# Side-chain requirements at a nanobody interface with a response regulatory domain

The site examined here asks a binder to cover nonpolar side chains while accommodating the charged groups and exposed backbone between them. Burying the former is generally favorable, but burying the latter without a partner is costly. The target is a response regulatory domain-containing protein from Pseudomonadota, and the binder is a 125-residue nanobody (VHH). All structures and binding effects below are computed, and none is measured.

Target sequence: MPIPAFLVEDSAVIRKNLIPTLAELAGVSVIAFAEGQADALEWLRSHDGQWQLVIVDLFLKEGSGLGIIAECKQKRPLAPVVVLTNYATADMRRRCLELGADAFFDKSSQLEEFFSYCEQHFVN

Starting binder sequence: DVQLVESGGGSVQAGGSLRLSCAASGKGRRIHSFGWFRQAPGKEREGVAAGVASTGSTYYADSVKGRFTVSLDNAENTVYLQMNSLKPEDTALYYCAAKFVPIDYGGPFPAEFYWGQGTQVTVSS

Computed backbone of the complex, before any changes:
Amino acid sequence: MPIPAFLVEDSAVIRKNLIPTLAELAGVSVIAFAEGQADALEWLRSHDGQWQLVIVDLFLKEGSGLGIIAECKQKRPLAPVVVLTNYATADMRRRCLELGADAFFDKSSQLEEFFSYCEQHFVN
Amino acid sequence: DVQLVESGGGSVQAGGSLRLSCAASGKGRRIHSFGWFRQAPGKEREGVAAGVASTGSTYYADSVKGRFTVSLDNAENTVYLQMNSLKPEDTALYYCAAKFVPIDYGGPFPAEFYWGQGTQVTVSS
């Protein structure tokens, strides 16, 4: 069964490539997406129980992915929250871990690792 | 190699208390997040309580709020579930689950997920 995921990514071009690839390579079905923190948090609150994975970019047109990590892990500490971002510095990695992120990948250099992680850790 | 070993299950009268323990083994790893799940015969497994080690945030299922408390002892690498005011409907096989991260932050930190084997809790009326 595909894993239902929520995606926070403000680039339509990235979403158009990423969403089909997640389904094909990792068995992850993106059931909804948001482009900013406020919309993401509203959707997640309204649809609690319908998602099993959150994939989040850190720098968004509105708000920050850091706030999304914090709320998701407060509500569902064991639900996977995976960071996929172009701003993969050591400091941002540390901050995401401290907020409870489960994994952290660089969009430009770690996409294969990201897809492999999703396939291995969410498929039962 | 990480292992989770539950203990503390048993039989108790309604209104009683039990404390479950989940000892984690595994060098070079620390608990990232943790939780307890339960499954009664003929029912789906459900989440009971959970927490995030770094933030201290906790979550409880509505059916156990106010009665159960989850906690982590980082020094002993052990997760606890204190269960008070037990009811017959709490009867189930209880599983510990935890995610681990490497102690150092040298590279990517995908958390690894592990389950225990379960410990039985039986509450008689």

Numbering runs sequentially along each chain and follows no antibody scheme. In the starting model, the binder's CDR2 and framework Phe37 lie against the target segment from Lys73 to Leu78. Binder His32 and Lys99 flank target Asp102, while the rest of CDR3 reaches the helix bearing target Arg93 and Leu97 and the neighboring strand. Each mutant is built on and compared with the incumbent, the best design so far.

## Around target Asp102 and Leu97

Looking at G51Y with A111I, the predicted binding verdict is strongly unfavorable. Binder Gly51 in CDR2 only grazes target Pro77, whereas Ala111 in CDR3 rests on target Asp102 and shares a backbone hydrogen bond with it. The mutant yields no reliable complex. Either the aromatic ring or the β-branched isoleucine could crowd its surroundings, but the pair does not separate their effects.

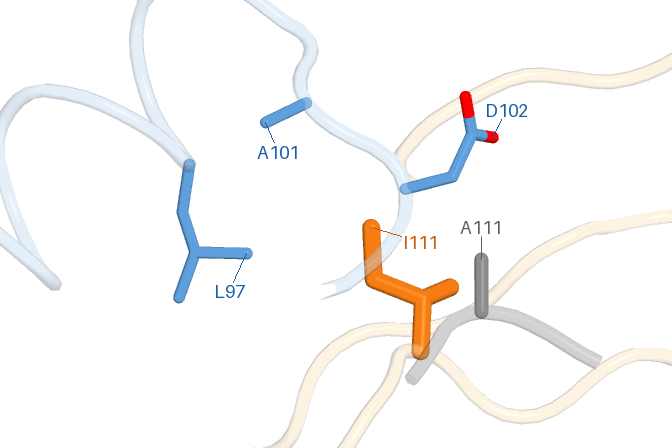
Close-up of A111I with target Leu97, Ala101 and Asp102, showing the old side chain in gray, the new one in orange and target residues in blue. Dashes in these pictures mark polar contacts in a single prediction; a bond that most other predictions lack is treated as absent in the text.

In the K99L mutant, predicted recognition of the target is far poorer than in the incumbent. Binder Lys99 in CDR3 forms a salt bridge with target Asp102, lies against Leu78 and hydrogen-bonds to its backbone. Leucine would relieve the like-charge approach to target Lys73, but it can make neither polar interaction, and the model finds no dependable placement. The amine appears to be worth more than the repulsion costs.

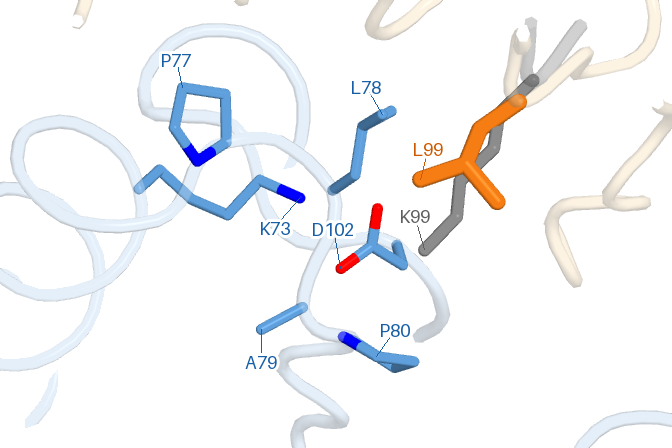
Close-up of K99L with target Lys73, Pro77, Leu78, Ala79, Pro80 and Asp102.

If the binder carries H32S and S57N, it is predicted to bind less strongly. His32 in CDR1 hydrogen-bonds to the backbone of target Gly100 and Ala101, and Ser57 in CDR2 sits against target Gln74. The binding mode becomes uncertain in the mutant. Serine may be too short to fill the histidine's place, although the asparagine could equally be responsible.

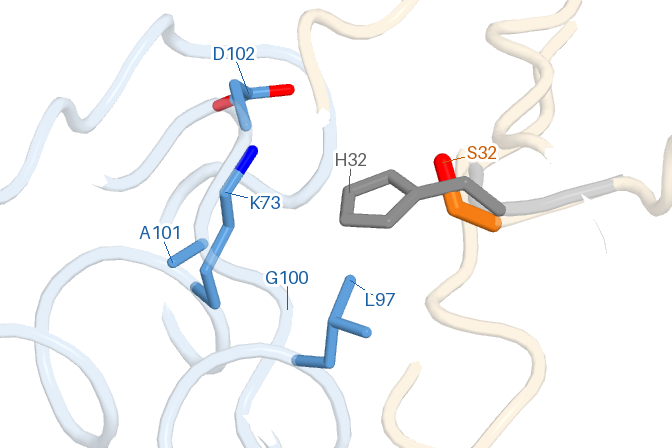
Close-up of H32S with target Lys73, Leu97, Gly100, Ala101 and Asp102.

Predicted affinity after F109D stands far below that of the incumbent. Binder Phe109 in CDR3 covers target Leu97 and lies along Arg93. Aspartate might in principle pair with the arginine, yet no credible complex emerges. The likely cost is replacing a broad nonpolar ring with a small charged group beside a leucine.

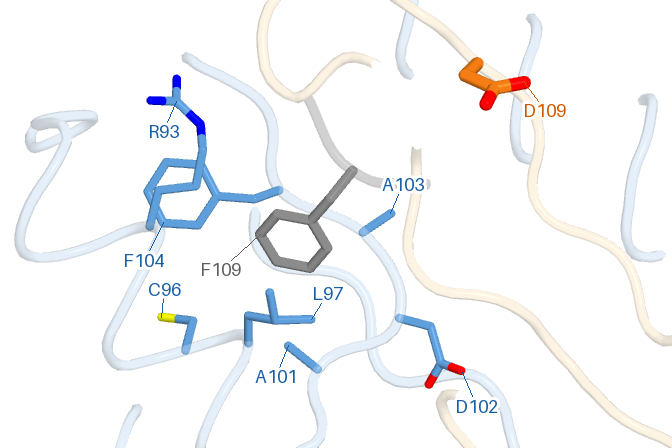
Close-up of F109D laid onto the earlier design's pose, with target Arg93, Cys96, Leu97 and Ala101 through Phe104.

## Facing the Pro77–Leu78 loop

For F34P with G51Y, the computed verdict is strongly unfavorable. Binder Phe34 in CDR1 makes only marginal contact with target Leu78, as Gly51 does with Pro77, and the mutant has no well-defined binding mode. Proline removes a backbone hydrogen-bond donor and may disturb the nanobody's own structure. Tyr51 now appears in two poorly performing mutants, but never alone, so its contribution is unresolved.

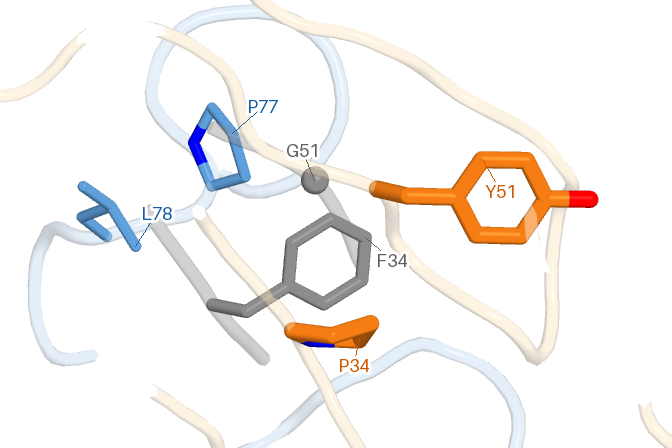
Close-up of F34P and G51Y with target Pro77 and Leu78.

In the G51M mutant, modelled recognition improves over the incumbent. Like the glycine, binder Met51 just brushes target Pro77, so direct contact does not explain the gain. Elsewhere, binder Lys99 moves away from target Lys73 and exchanges its hydrogen bond to the Leu78 backbone for one to Tyr117. Binder Tyr105 gains contact with target Arg94 and Glu98, while Pro110 loosens from Tyr117. The flexible methionine may act indirectly, by filling space within the binder and adjusting its loops. G51M is carried forward.

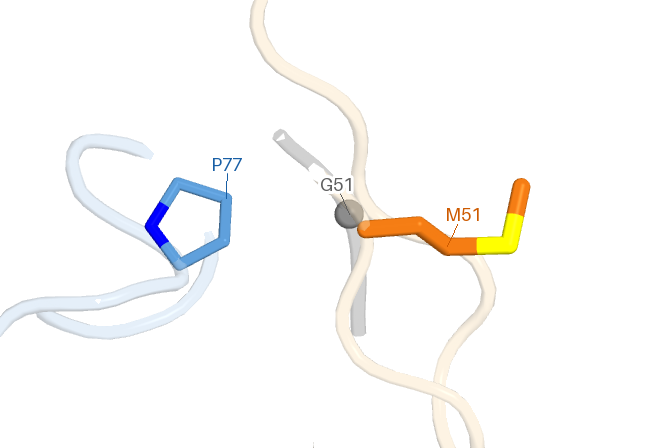
Close-up of G51M with target Pro77.

With S33R, the new incumbent is expected to bind much less strongly. Binder Ser33 in CDR1 lies at the edge of contact with target Pro77 and Leu78, and the arginine mutant cannot be placed reliably. A long cation may lack room here, and it would add positive charge to a region that already holds target Lys73 and binder Lys99.

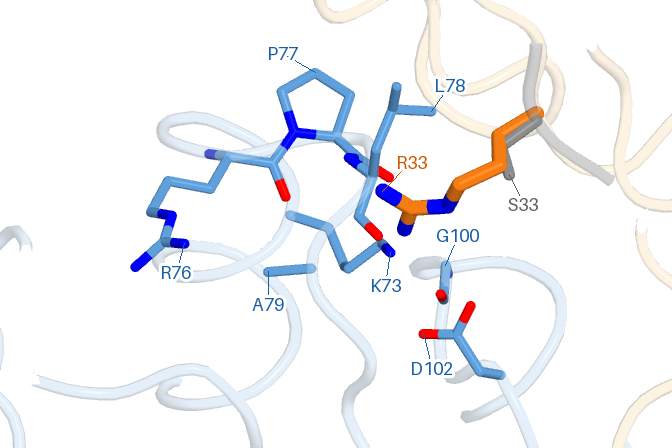
Close-up of S33R laid onto the earlier design's pose, with target Lys73, Arg76, Pro77, Leu78, Ala79, Gly100 and Asp102.

Computed affinity after F34R stands far below that of the incumbent. The binder's phenylalanine scarcely reaches target Leu78, yet replacing it leaves no trustworthy complex. Together with the earlier proline mutant, this suggests that the ring supports the nanobody's fold or loop arrangement. A residue with little target contact is not necessarily free to change.

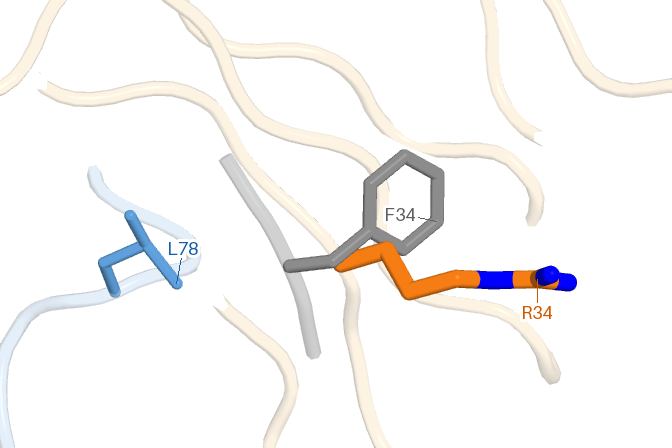
Close-up of F34R with target Leu78.

## Along the strand and toward Tyr117

Looking at F109L with A111E, the predicted verdict is strongly unfavorable. In the incumbent, binder Phe109 spans target Arg93, Leu97, Ala103, Phe104, Phe105 and Tyr117, and Ala111 also touches Tyr117. The mutant settles into no convincing pose. Leucine offers less surface than the ring, and glutamate may bring a like charge near target Asp102, so either mutation could account for the loss.

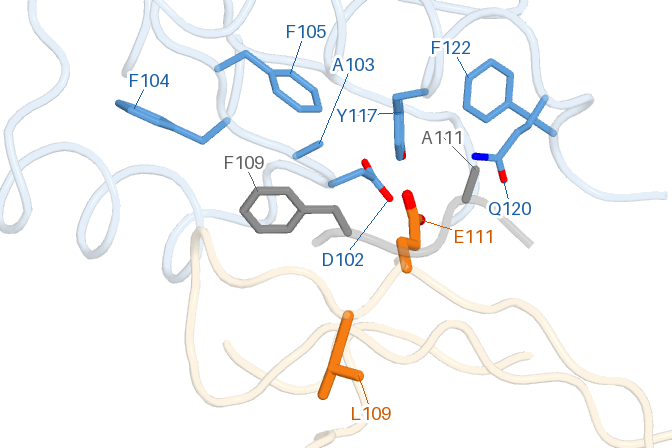
Close-up of F109L and A111E laid onto the earlier design's pose, with target Asp102 through Phe105, Tyr117, Gln120 and Phe122.

In the F113L mutant, predicted recognition is poorer than in the incumbent. Binder Phe113 in CDR3 lies against target Leu78 and Val123, whereas leucine holds no consistent contact. Binder Phe109 also leaves target Phe105, and Lys99 returns toward Lys73 and the Leu78 backbone. In this arrangement of CDR3, the smaller side chain seems unable to reach the surface that the ring covers.

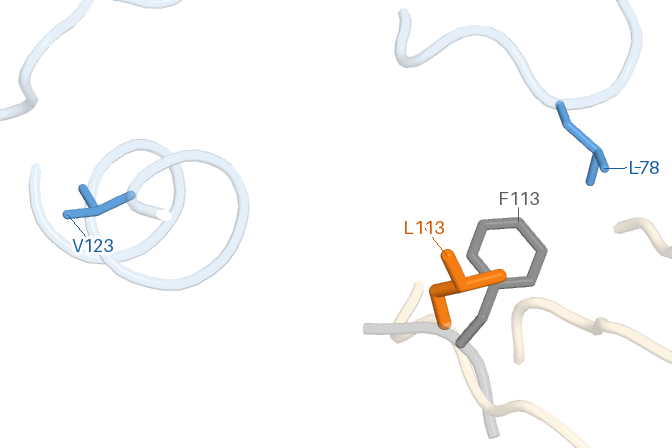
Close-up of F113L with target Leu78 and Val123.

If H32L and Y59A are introduced together, the binder is predicted to bind about as strongly as the incumbent. Binder Leu32 rests on target Gly100 but lacks the histidine's hydrogen bonds to the Gly100 and Ala101 backbone. In CDR2, Ala59 still contacts target Pro77, as the tyrosine does. Neither those hydrogen bonds nor the Tyr59 ring appears indispensable, although opposing effects could cancel. The incumbent is retained.

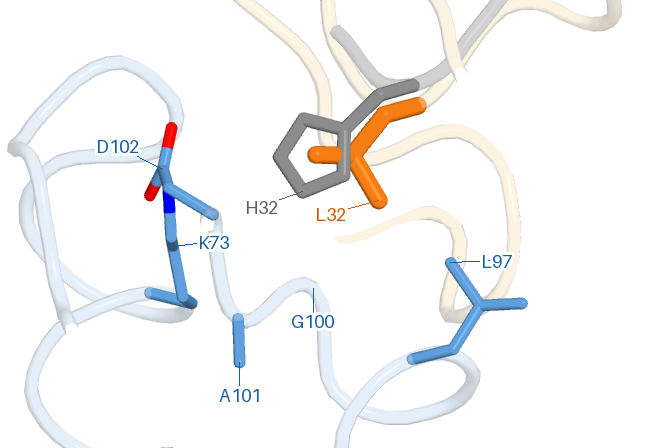
Close-up of H32L with target Lys73, Leu97, Gly100, Ala101 and Asp102.

Modelled affinity after A111L stands roughly level with that of the incumbent. The pose shifts, and where binder Ala111 touches target Tyr117, Leu111 lies on Asp102 and forms a backbone hydrogen bond with it. Binder His32 transfers its hydrogen bonding from the backbone of target Gly100 and Ala101 to that of Leu97. The interface apparently absorbs the larger residue by trading contacts, so size alone is unlikely to explain the earlier isoleucine and glutamate mutants. A111L is not kept.

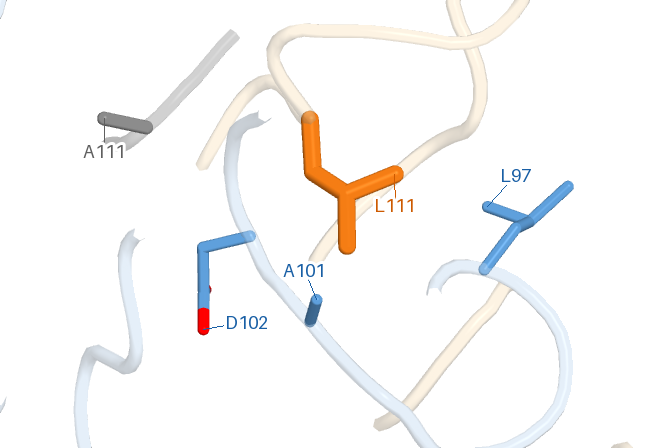
Close-up of A111L with the old binder laid onto the new pose, showing target Leu97, Ala101 and Asp102.

## CDR2 between Lys73 and Pro77

For V52I, the computed binding verdict is strongly unfavorable. Binder Val52 fits against target Lys73 and Pro77. Isoleucine adds only a methylene group, yet the model no longer positions the binder with confidence. This suggests a tight space with little allowance for extra bulk.

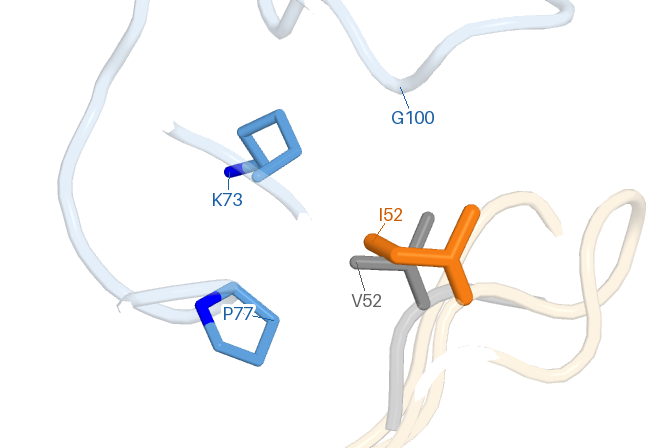
Close-up of V52I with target Lys73, Pro77 and Gly100.

In the V52A mutant, predicted recognition is poorer than in the incumbent. Binder Ala52 loses target Lys73 and retains only a glancing contact with Pro77. With isoleucine also disfavored, valine appears to match the available volume, and underfilling it seems less costly than overfilling it.

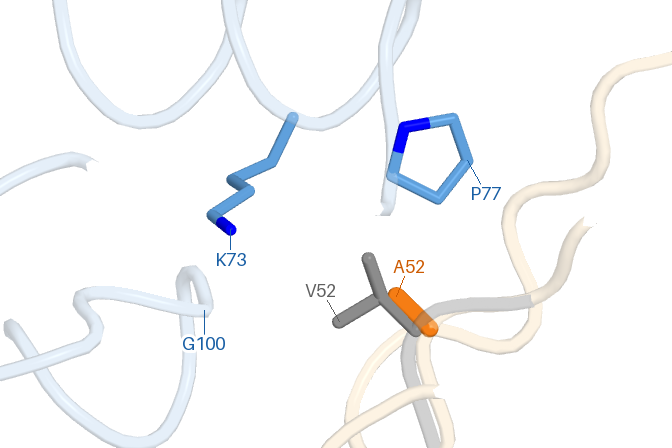
Close-up of V52A with target Lys73, Pro77 and Gly100.

## CDR3 against the flanking helices

If the binder is given P110R, it is expected to bind more strongly. Binder Pro110 only skims target Tyr117, whereas Arg110 extends across Ala103, Phe105, Glu113 and Tyr117. Its long side chain suits an aromatic surface bordered by an acid, although no salt bridge is modelled. Removing proline may also free the loop. Binder Val101 gains contact with target Leu97, and Lys99 leaves Tyr117 for the Leu78 backbone, again close to Lys73. P110R joins G51M in the incumbent.

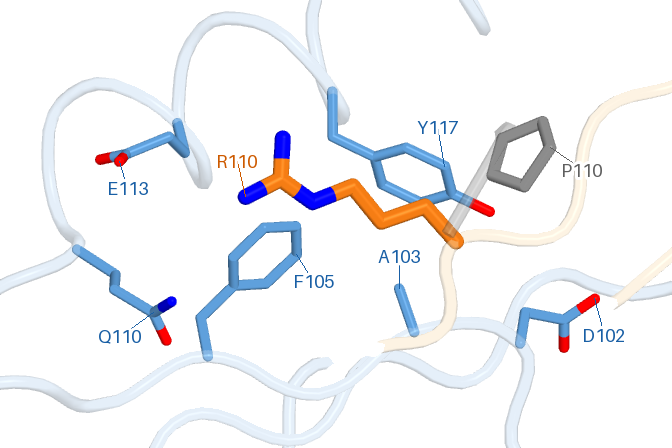
Close-up of P110R with the old binder laid onto the new pose, showing target Asp102, Ala103, Phe105, Gln110, Glu113 and Tyr117.

Predicted affinity after G106S with F113L stands above that of the incumbent. Binder Ser106 keeps the glycine's backbone hydrogen bond to target Arg93, and neighboring Gly107 gains one to the same residue. Binder Phe113 now makes only slight contact with target Leu78, and its replacement, Leu113, settles on Val123. Serine may restrain the loop, and the presence of Arg110 may change what fits at position 113. Because F113L is unfavorable alone on the earlier background and G106S is never isolated, neither can be credited separately. Both are carried forward.

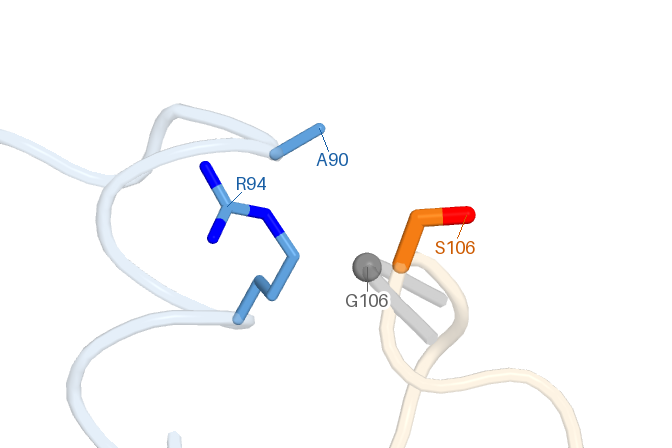
Close-up of G106S with target Ala90 and Arg94.

## The assembled interface

The best design combines G51M, G106S, P110R and F113L. It is predicted to bind far better than the starting nanobody, and its interface is modelled with confidence.

Final binder sequence: DVQLVESGGGSVQAGGSLRLSCAASGKGRRIHSFGWFRQAPGKEREGVAAMVASTGSTYYADSVKGRFTVSLDNAENTVYLQMNSLKPEDTALYYCAAKFVPIDYSGPFRAELYWGQGTQVTVSS

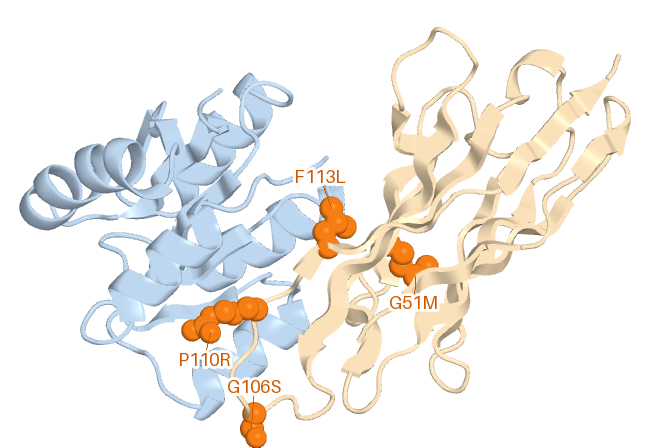
The whole final complex, with the target in pale blue, the binder in pale orange and side chains that differ from the start as orange spheres.

## What this target wants from a binder

The predictions favor an interface carried by binder positions 52, 99 and 109. Position 52 calls for valine against target Lys73 and Pro77. Position 99 calls for a cation that can pair with target Asp102 and hydrogen-bond to the Leu78 backbone, even with Lys73 nearby. Position 109 calls for a broad nonpolar ring over target Arg93, Leu97 and the adjoining strand.

Around these, the models favor methionine at 51, retention of Phe34, and arginine at 110 to cover target Phe105 and Tyr117. With Arg110 present, they also favor the pairing of Ser106 and Leu113, in which the CDR3 backbone engages target Arg93 and the leucine meets Val123. Position 111 accepts alanine or leucine, and Leu32 with Ala59 is tolerated without gain.

The predictions argue against arginine at 33 or 34, a larger or smaller side chain at 52, leucine in place of the charge at 99, and aspartate at 109. Tyr51, Pro34, Ser32, Asn57, Leu109, Ile111 and Glu111 warrant caution, but they appear only in double mutants and their individual effects remain uncertain.